Student: How does a binder grip a helical surface where arginines and glutamates lie side by side, next to exposed phenylalanines? That is the problem at this site on a BTB domain-containing protein from Eumetazoa, and the binder is a nanobody.

The target sequence is MFQEHWKENSLEEVEVKDYSFVVFRAFLQYIYTDTVNVSPEDAIGLLDLANAYCEEALKHHCERIIRHGITTENAAMLYAVAIKYEATELEEFCFRFALNHMTEVAQTEAFMALDEMTVKNFIQRAAQHGAFKY

The starting nanobody is QVQLVESGGGLVQAGGSLRLSCAASGFTISTNFGYWYRQAPGKEREWVAAIYALTGKTRYADSVKGRFTISRDNAKNTVYLQMNSLKPEDTAVYYCNVLADTGYGDYEDYWGQGTQVTVSA

Computed backbone of the complex, before any changes:
Amino acid sequence: MFQEHWKENSLEEVEVKDYSFVVFRAFLQYIYTDTVNVSPEDAIGLLDLANAYCEEALKHHCERIIRHGITTENAAMLYAVAIKYEATELEEFCFRFALNHMTEVAQTEAFMALDEMTVKNFIQRAAQHGAFKY
Amino acid sequence: QVQLVESGGGLVQAGGSLRLSCAASGFTISTNFGYWYRQAPGKEREWVAAIYALTGKTRYADSVKGRFTISRDNAKNTVYLQMNSLKPEDTAVYYCNVLADTGYGDYEDYWGQGTQVTVSA
């Protein structure tokens, strides 16, 4: 972190945002070949880039790749990621997944790490879909 | 047995309209994400439209936005793609895709066999 302020851009007093090499390579591959082949973890970084450049089809592909990596342990984290990047398809998928696996998801470290407003909104949406009826 | 069957494809002149249907049997569409994809000869299959499982919210690829509409009829267990203002570049085999919860955290992609849409200049 401290050395990052020594990049050549420090002479201009401007920080440069960088994506990982894997993410940029995947973006270029998509532009030239219309294909995406990355891990679910790398698809999160690519989703950020797709959202930044308003690439709807790439965003959809990223969301589809990410959901294949969902588990009860990471569902809450992926839900937060989807909100952060305005990935509405992934957001609804993660919400539905968590709703169907509430006992397990609610006991995860990822769920406990959600901020207070996100948890409140999750509970309200869950109630609207009948999660607390008897 | 689970099945998706597309219909409604055909030959149409540029500027025309078609409505594609995707009838599901063996599972319920209304609680699952519905998608349309298409594949032109020599190209990769590309996403066209989505309808969300819970909210029914829709999304579209930029190339079809404003011209195509995805919808579903839960009583008929069917997903539709209304295609208006068709262009020659819309020529492709159109595939219905449903992402269905198979229970206990497992999801499966079901695909139809496709229906040909050909748009003449």

Tutor: It has to pair charges and cover nonpolar surface within a small space. All structures and binding outcomes here are computed predictions, not measurements. Residues are numbered sequentially along each chain, not by an antibody scheme. Each design is compared with the baseline, the best one so far.

Student: Is F33W/L54S worth synthesizing for tighter binding?

Tutor: No, it is predicted to bind far worse. The binder's Phe33, in CDR1, rests against target Glu89, Glu92 and Phe93, while its Leu54, in CDR2, lies against target Glu92, Phe95 and Arg96. The variant has no reliable pose, so extra bulk and lost nonpolar contact are both suspects.

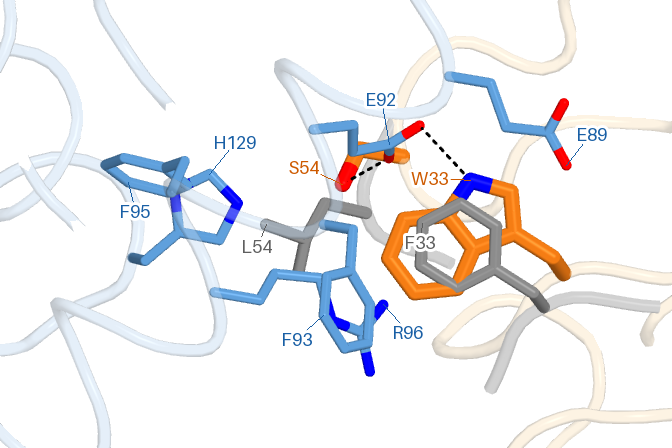
F33W/L54S near target Glu89, Glu92, Phe93, Phe95 and Arg96, with old side chains gray, new ones orange and target residues blue. Throughout, dashed lines are the polar contacts of just the one model drawn; the description keeps to bonds found in a majority of the models.

Student: Does D101K make it a better binder?

Tutor: No, a far worse one in the model. Asp101, in CDR3, hydrogen-bonds to target Asn100, and with lysine no dependable pose emerges. A long, positive side chain may be unwelcome near target Arg96.

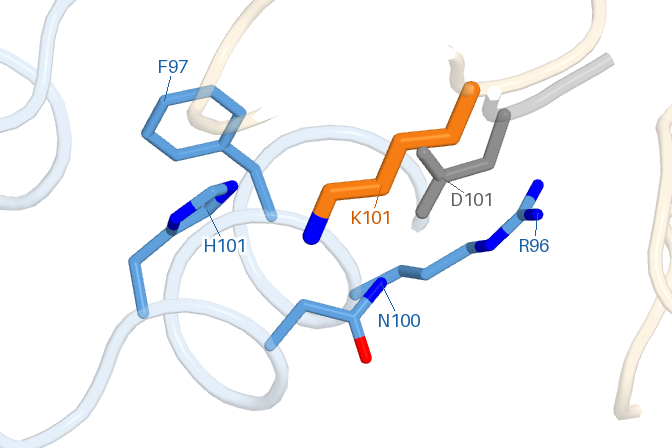
D101K laid onto the baseline pose, near target Arg96, Phe97, Asn100 and His101.

Student: Is T31D/L54G an upgrade over the baseline?

Tutor: No, it's a predicted downgrade. In CDR1, Asp31 keeps threonine's backbone hydrogen bond to target Arg96. Gly54 gives up leucine's contacts, and the binder's Tyr52 loses hydrogen bonds to target Thr88 and Glu89. Losing leucine looks the likelier cause, though the replacements come together.

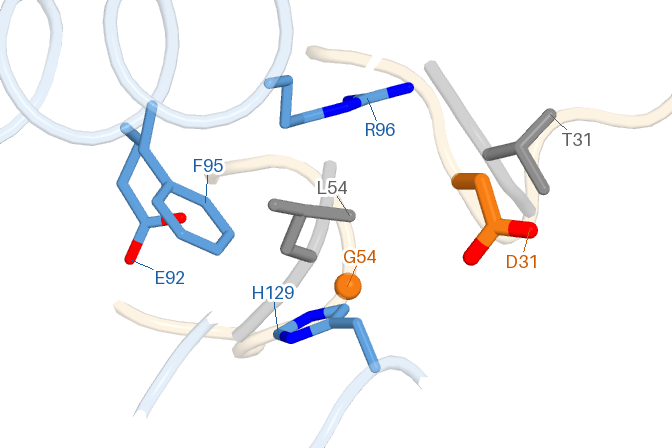
T31D/L54G with target Glu92, Phe95, Arg96 and His129.

Student: Would Y35L be worth making?

Tutor: No, it is expected to bind far worse, and its placement is uncertain. Tyr35, in CDR1, touches target His60 and hydrogen-bonds to target Arg67 and Glu89. Leucine has no hydroxyl to link those opposite charges, which may explain the loss.

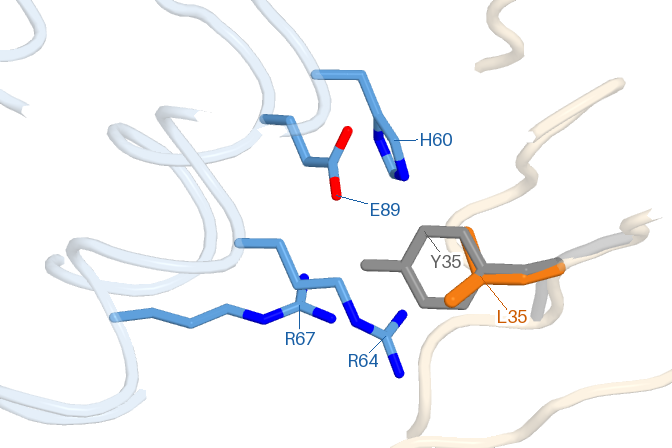
Y35L laid onto the baseline pose, near target His60, Arg64, Arg67 and Glu89.

Student: Does A53L improve the binder?

Tutor: No, predicted binding is far worse. Ala53, in CDR2, hydrogen-bonds to target Glu92 through its backbone. Leucine could do that too, yet the model finds no convincing pose, so I suspect the loop has little room here.

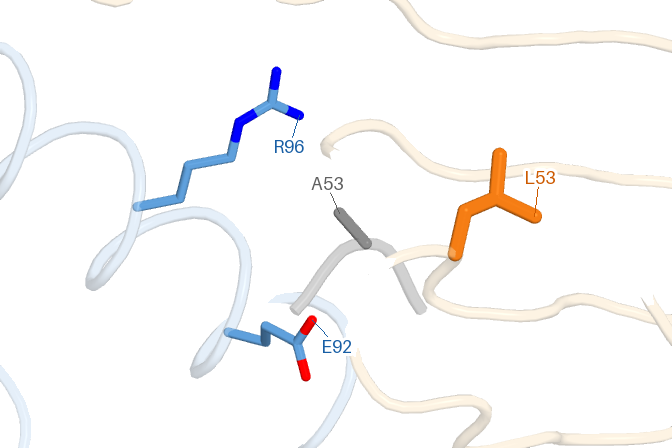
A53L laid onto the baseline pose, near target Glu92 and Arg96.

Student: Is T31D/L99D a step up?

Tutor: Yes, it's a predicted upgrade, and it becomes the baseline. Asp31 retains the backbone bond to target Arg96. In CDR3, Leu99 lies against target Arg67 and Phe93, whereas Asp99 forms salt bridges with target Arg64 and Arg67. The binder's Tyr35 also gains contact with that Arg64. A carboxylate plausibly suits these arginines, but neither replacement is tested alone.

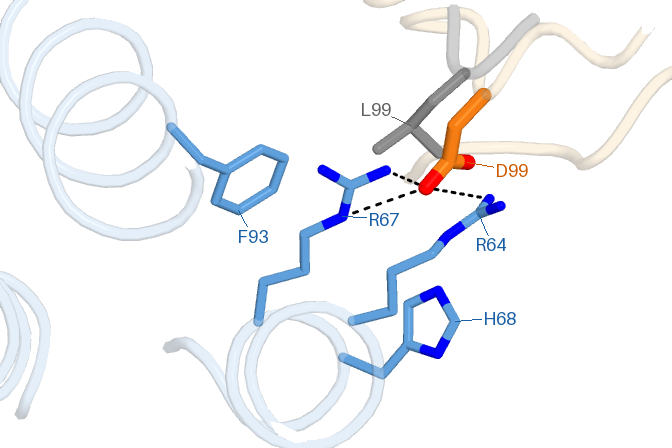
L99D with target Arg64, Arg67, His68 and Phe93.

Student: Is Y35D/Y107N worth synthesizing?

Tutor: No, it is predicted to bind worse. Asp35 forms salt bridges with target Arg64 and Arg67, but sits near the like charge of target Glu89, to which tyrosine hydrogen-bonds. In CDR3, Tyr107 leans on target Phe93, which Asn107 only grazes. Either repulsion or lost nonpolar contact could outweigh the new bridges.

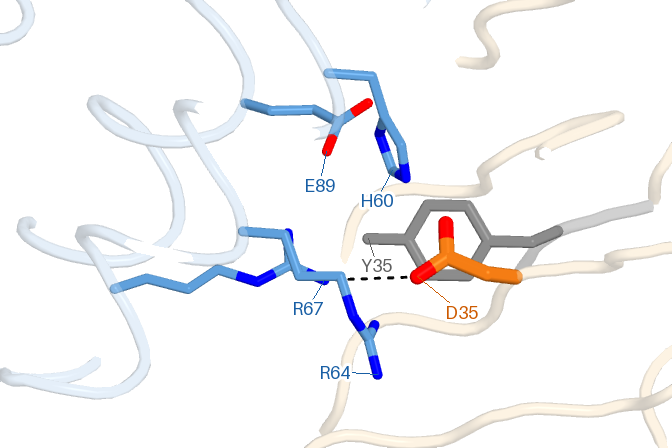
Y35D with target His60, Arg64, Arg67 and Glu89.

Student: Does G105N make a better binder?

Tutor: No, it's about the same in the model. Gly105, in CDR3, skims target Phe97 and His101, and Asn105 skims target Ile70 and Thr71 instead. The binder's Tyr107 trades its contact with target Phe93 for a hydrogen bond to target His68. The loop seems to rearrange without profit, so the baseline stays.

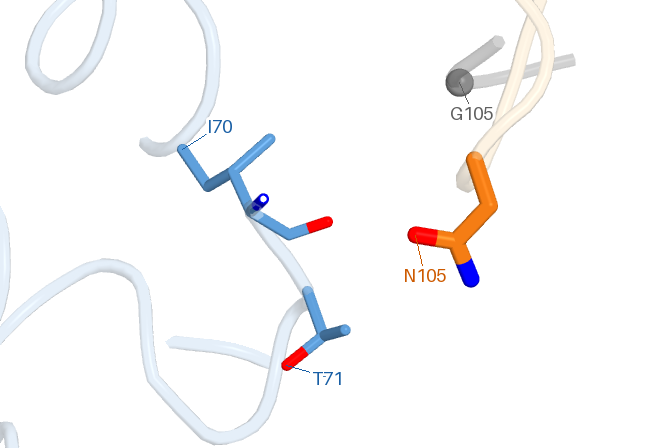
G105N with the baseline binder laid onto the new pose, near target Ile70 and Thr71.

Student: Is F33W/L54G an upgrade?

Tutor: No, it's a large predicted downgrade, with no trustworthy pose. It enlarges the ring beside target Glu89, Glu92 and Phe93, and removes the leucine that now meets target Glu92, Phe95 and His129. Again, their effects can't be separated.

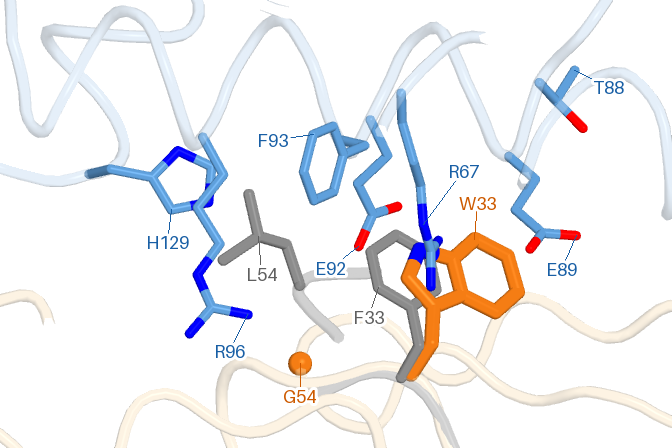
F33W/L54G laid onto the baseline pose, near target Glu89, Glu92, Phe93, Arg96 and His129.

Student: Is Y35K worth making for a tighter grip?

Tutor: No, expect far worse binding. Lys35 forms a salt bridge with target Glu89 but brings positive charge close to target Arg64 and Arg67. The binder's Tyr37 and Tyr52 also lose hydrogen bonds. I infer that either charge meets repulsion here, while neutral, polar tyrosine can serve both sides.

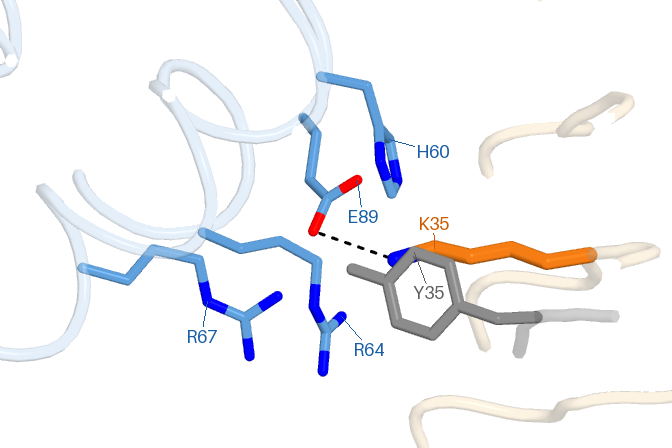
Y35K with target His60, Arg64, Arg67 and Glu89.

Student: Does Y107F help binding?

Tutor: No, the prediction is about the same, and it isn't kept. Phe107 preserves tyrosine's contact with target Phe93 and adds target Ile70 and Phe97. The hydroxyl appears dispensable, but the wider contact brings no clear gain.

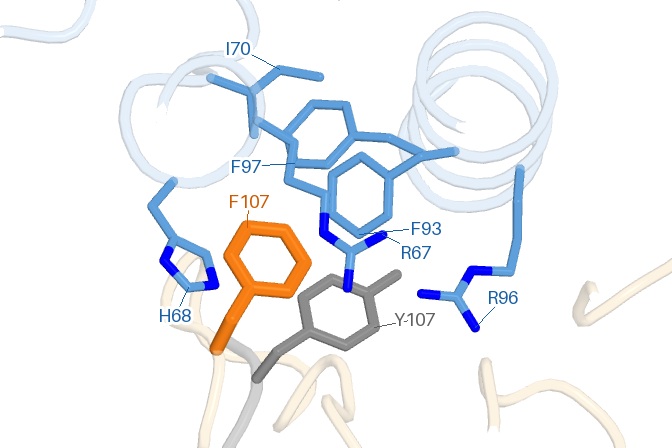
Y107F with target Ile70, Phe93, Phe97 and nearby residues.

Student: Is L54S alone an upgrade?

Tutor: No, it's a predicted downgrade. Ser54 keeps the backbone bond to target Glu92 and adds a side-chain hydrogen bond to it, but loses leucine's contact with target Phe95 and His129. Covering that surface seems more valuable than a bond that must compete with water.

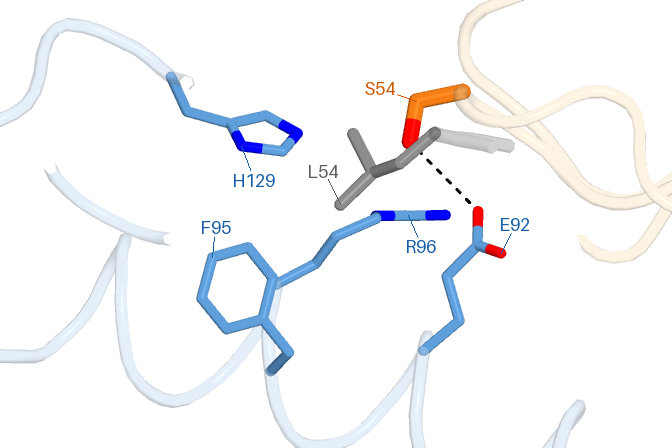
L54S with target Glu92, Phe95, Arg96 and His129.

Student: Should I synthesize D101A for tighter binding?

Tutor: Probably not; predicted binding looks unchanged. In this baseline Asp101 only brushes target Arg96 and Asn100, and Ala101 makes no lasting contact. So the earlier trouble with lysine probably comes from its charge or length, more than from losing aspartate. Asp101 stays.

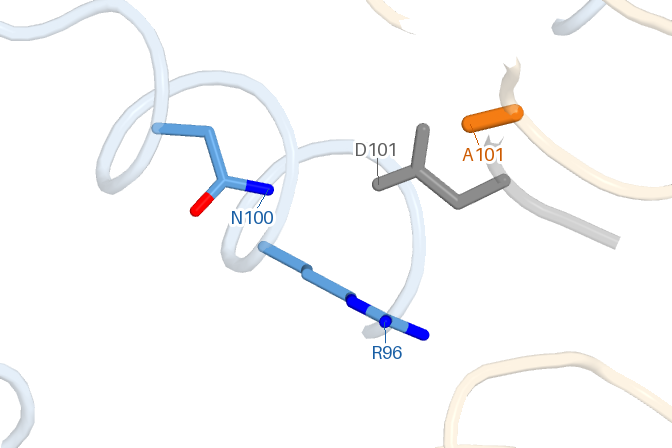
D101A with target Arg96 and Asn100.

Student: Does N97W/Y107F make a better binder?

Tutor: No, a far worse one by prediction. The binder's Asn97, in CDR3, hydrogen-bonds to target Arg64, whereas Trp97 merely lies against it. The binder's Tyr35, Tyr37 and Asp99 lose their hold on that arginine too. Phe107 touches target Ile70 and Phe93 and is neutral alone, so tryptophan probably disrupts the polar network.

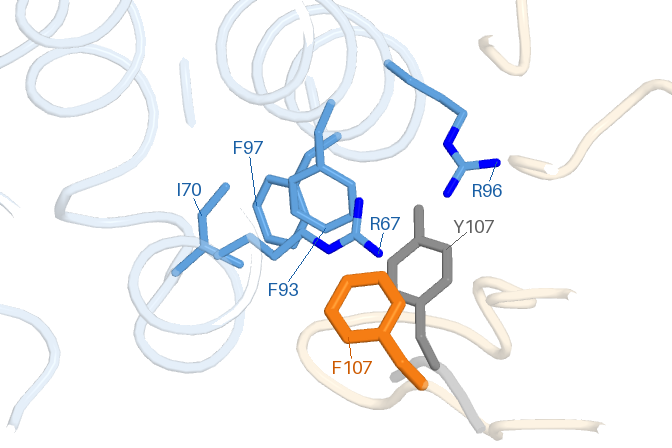
Y107F with target Arg67, Ile70, Phe93, Arg96 and Phe97.

Student: Is Y107I an upgrade over the baseline?

Tutor: Yes, it's a predicted upgrade, and we carry it forward. Ile107 nestles against target Ile70, Phe93 and Phe97, where tyrosine reaches only Phe93. The binder's Asp101 also gains contact with target Phe97 and a hydrogen bond to target His101. Phenylalanine reaches the same patch without benefit, so that contact alone doesn't explain it; a smaller, branched side chain may let the loop settle better.

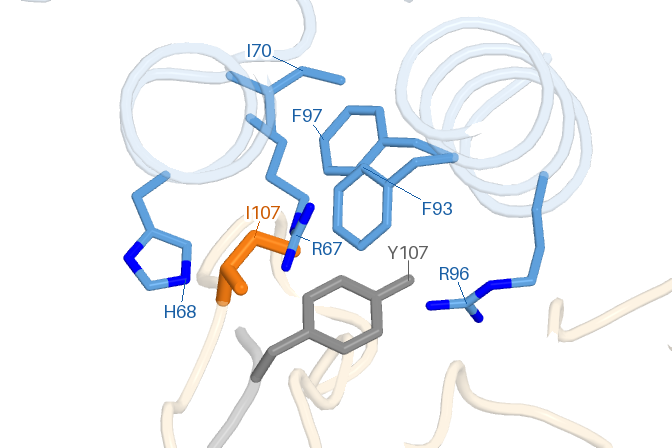
Y107I with target Ile70, Phe93, Phe97 and nearby residues.

Student: Is F33W by itself worth synthesizing?

Tutor: No, it is predicted to bind far worse. Trp33 still meets target Glu89 and Glu92 but exchanges target Phe93 for Thr88. The binder's Tyr52 loses its hydrogen bonds to target Thr88 and Glu89, and a new salt bridge from Asp31 to target Arg96 doesn't compensate. The larger ring seems to displace Tyr52, which may also contribute to both earlier F33W results.

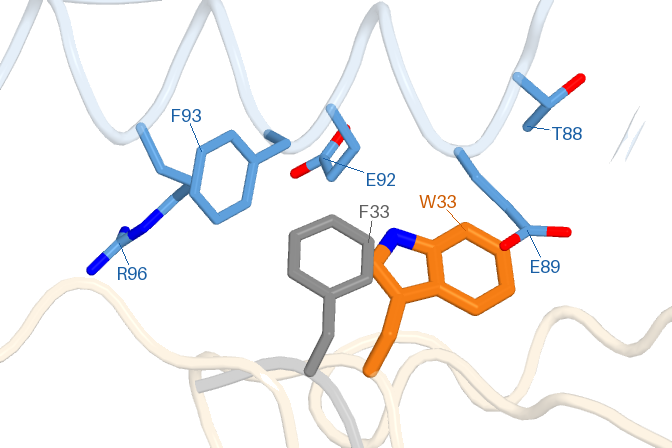
F33W with target Thr88, Glu89, Glu92, Phe93 and Arg96.

Student: Does A53V improve the binder?

Tutor: No, modelled binding is far worse. Ala53 lightly touches target Glu92 and Arg96, and Val53 makes no consistent contact. The binder's Tyr52 lets go of target Thr88, and its Phe33 leaves target Phe93. As with leucine, extra bulk probably unsettles the neighbors.

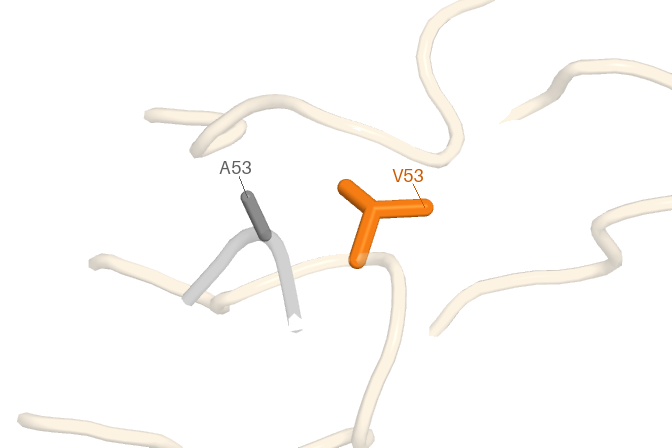
A53V with the baseline binder laid onto the new pose and no target residue close enough to draw.

Student: Is Y104G an upgrade?

Tutor: No, it's a sideways move in the model, so the baseline stays. Tyr104, in CDR3, only grazes target His101, and glycine has no persistent contact. The ring appears to contribute little.

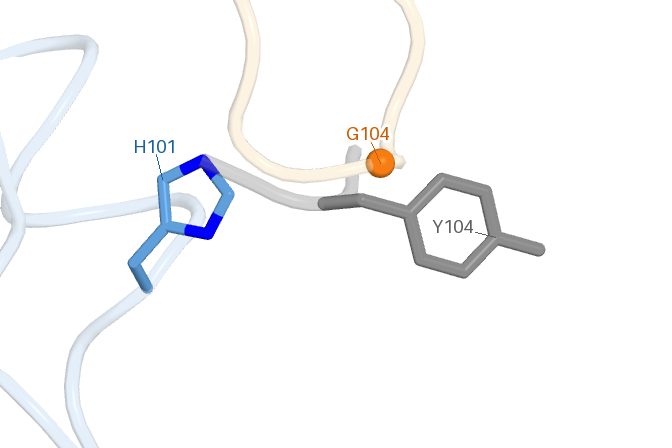
Y104G with target His101.

Student: Which design comes out best, and what does this target want?

Tutor: T31D/L99D/Y107I is predicted to bind better than the start, with moderate confidence in its interface.

Its sequence is QVQLVESGGGLVQAGGSLRLSCAASGFTISDNFGYWYRQAPGKEREWVAAIYALTGKTRYADSVKGRFTISRDNAKNTVYLQMNSLKPEDTAVYYCNVDADTGYGDIEDYWGQGTQVTVSA

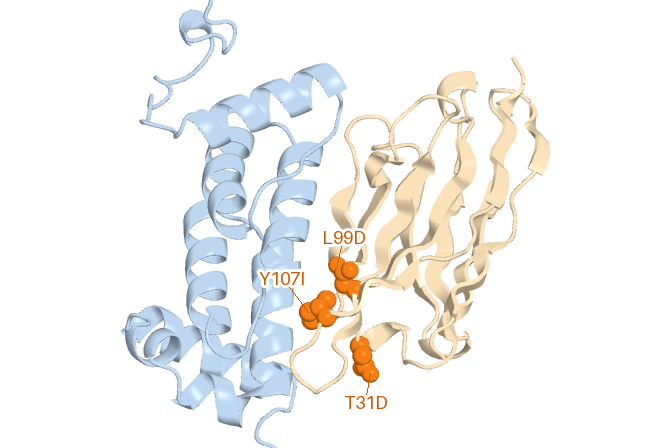
The final complex, with the target pale blue, the binder pale orange and side chains that differ from the start as orange spheres.

Tutor: The predictions favor acidic and polar partners around target Arg64 and Arg67: the binder's Asp99, which arrives together with Asp31, plus Asn97, Tyr37 and Asp109. Between target Arg67 and Glu89, they favor the binder's neutral Tyr35.

They also favor nonpolar side chains of the right size: the binder's Ile107 against target Ile70, Phe93 and Phe97, its Phe33 against target Phe93, and its Leu54 against target Phe95. A small Ala53 seems to keep Tyr52 bonded to target Thr88 and Glu89. The binder's Trp47, Thr55 and Arg59 also make contact, though no replacement tests them.

On the binder, the predictions argue against extra bulk at 33, 53 and probably 97, a charge or leucine at 35, a small side chain at 54, and lysine at 101. Positions 104 and 105 tolerate the replacements tried but gain nothing. A new salt bridge or hydrogen bond is not expected to help if it costs nonpolar contact, sits beside a like charge or dislodges its neighbors.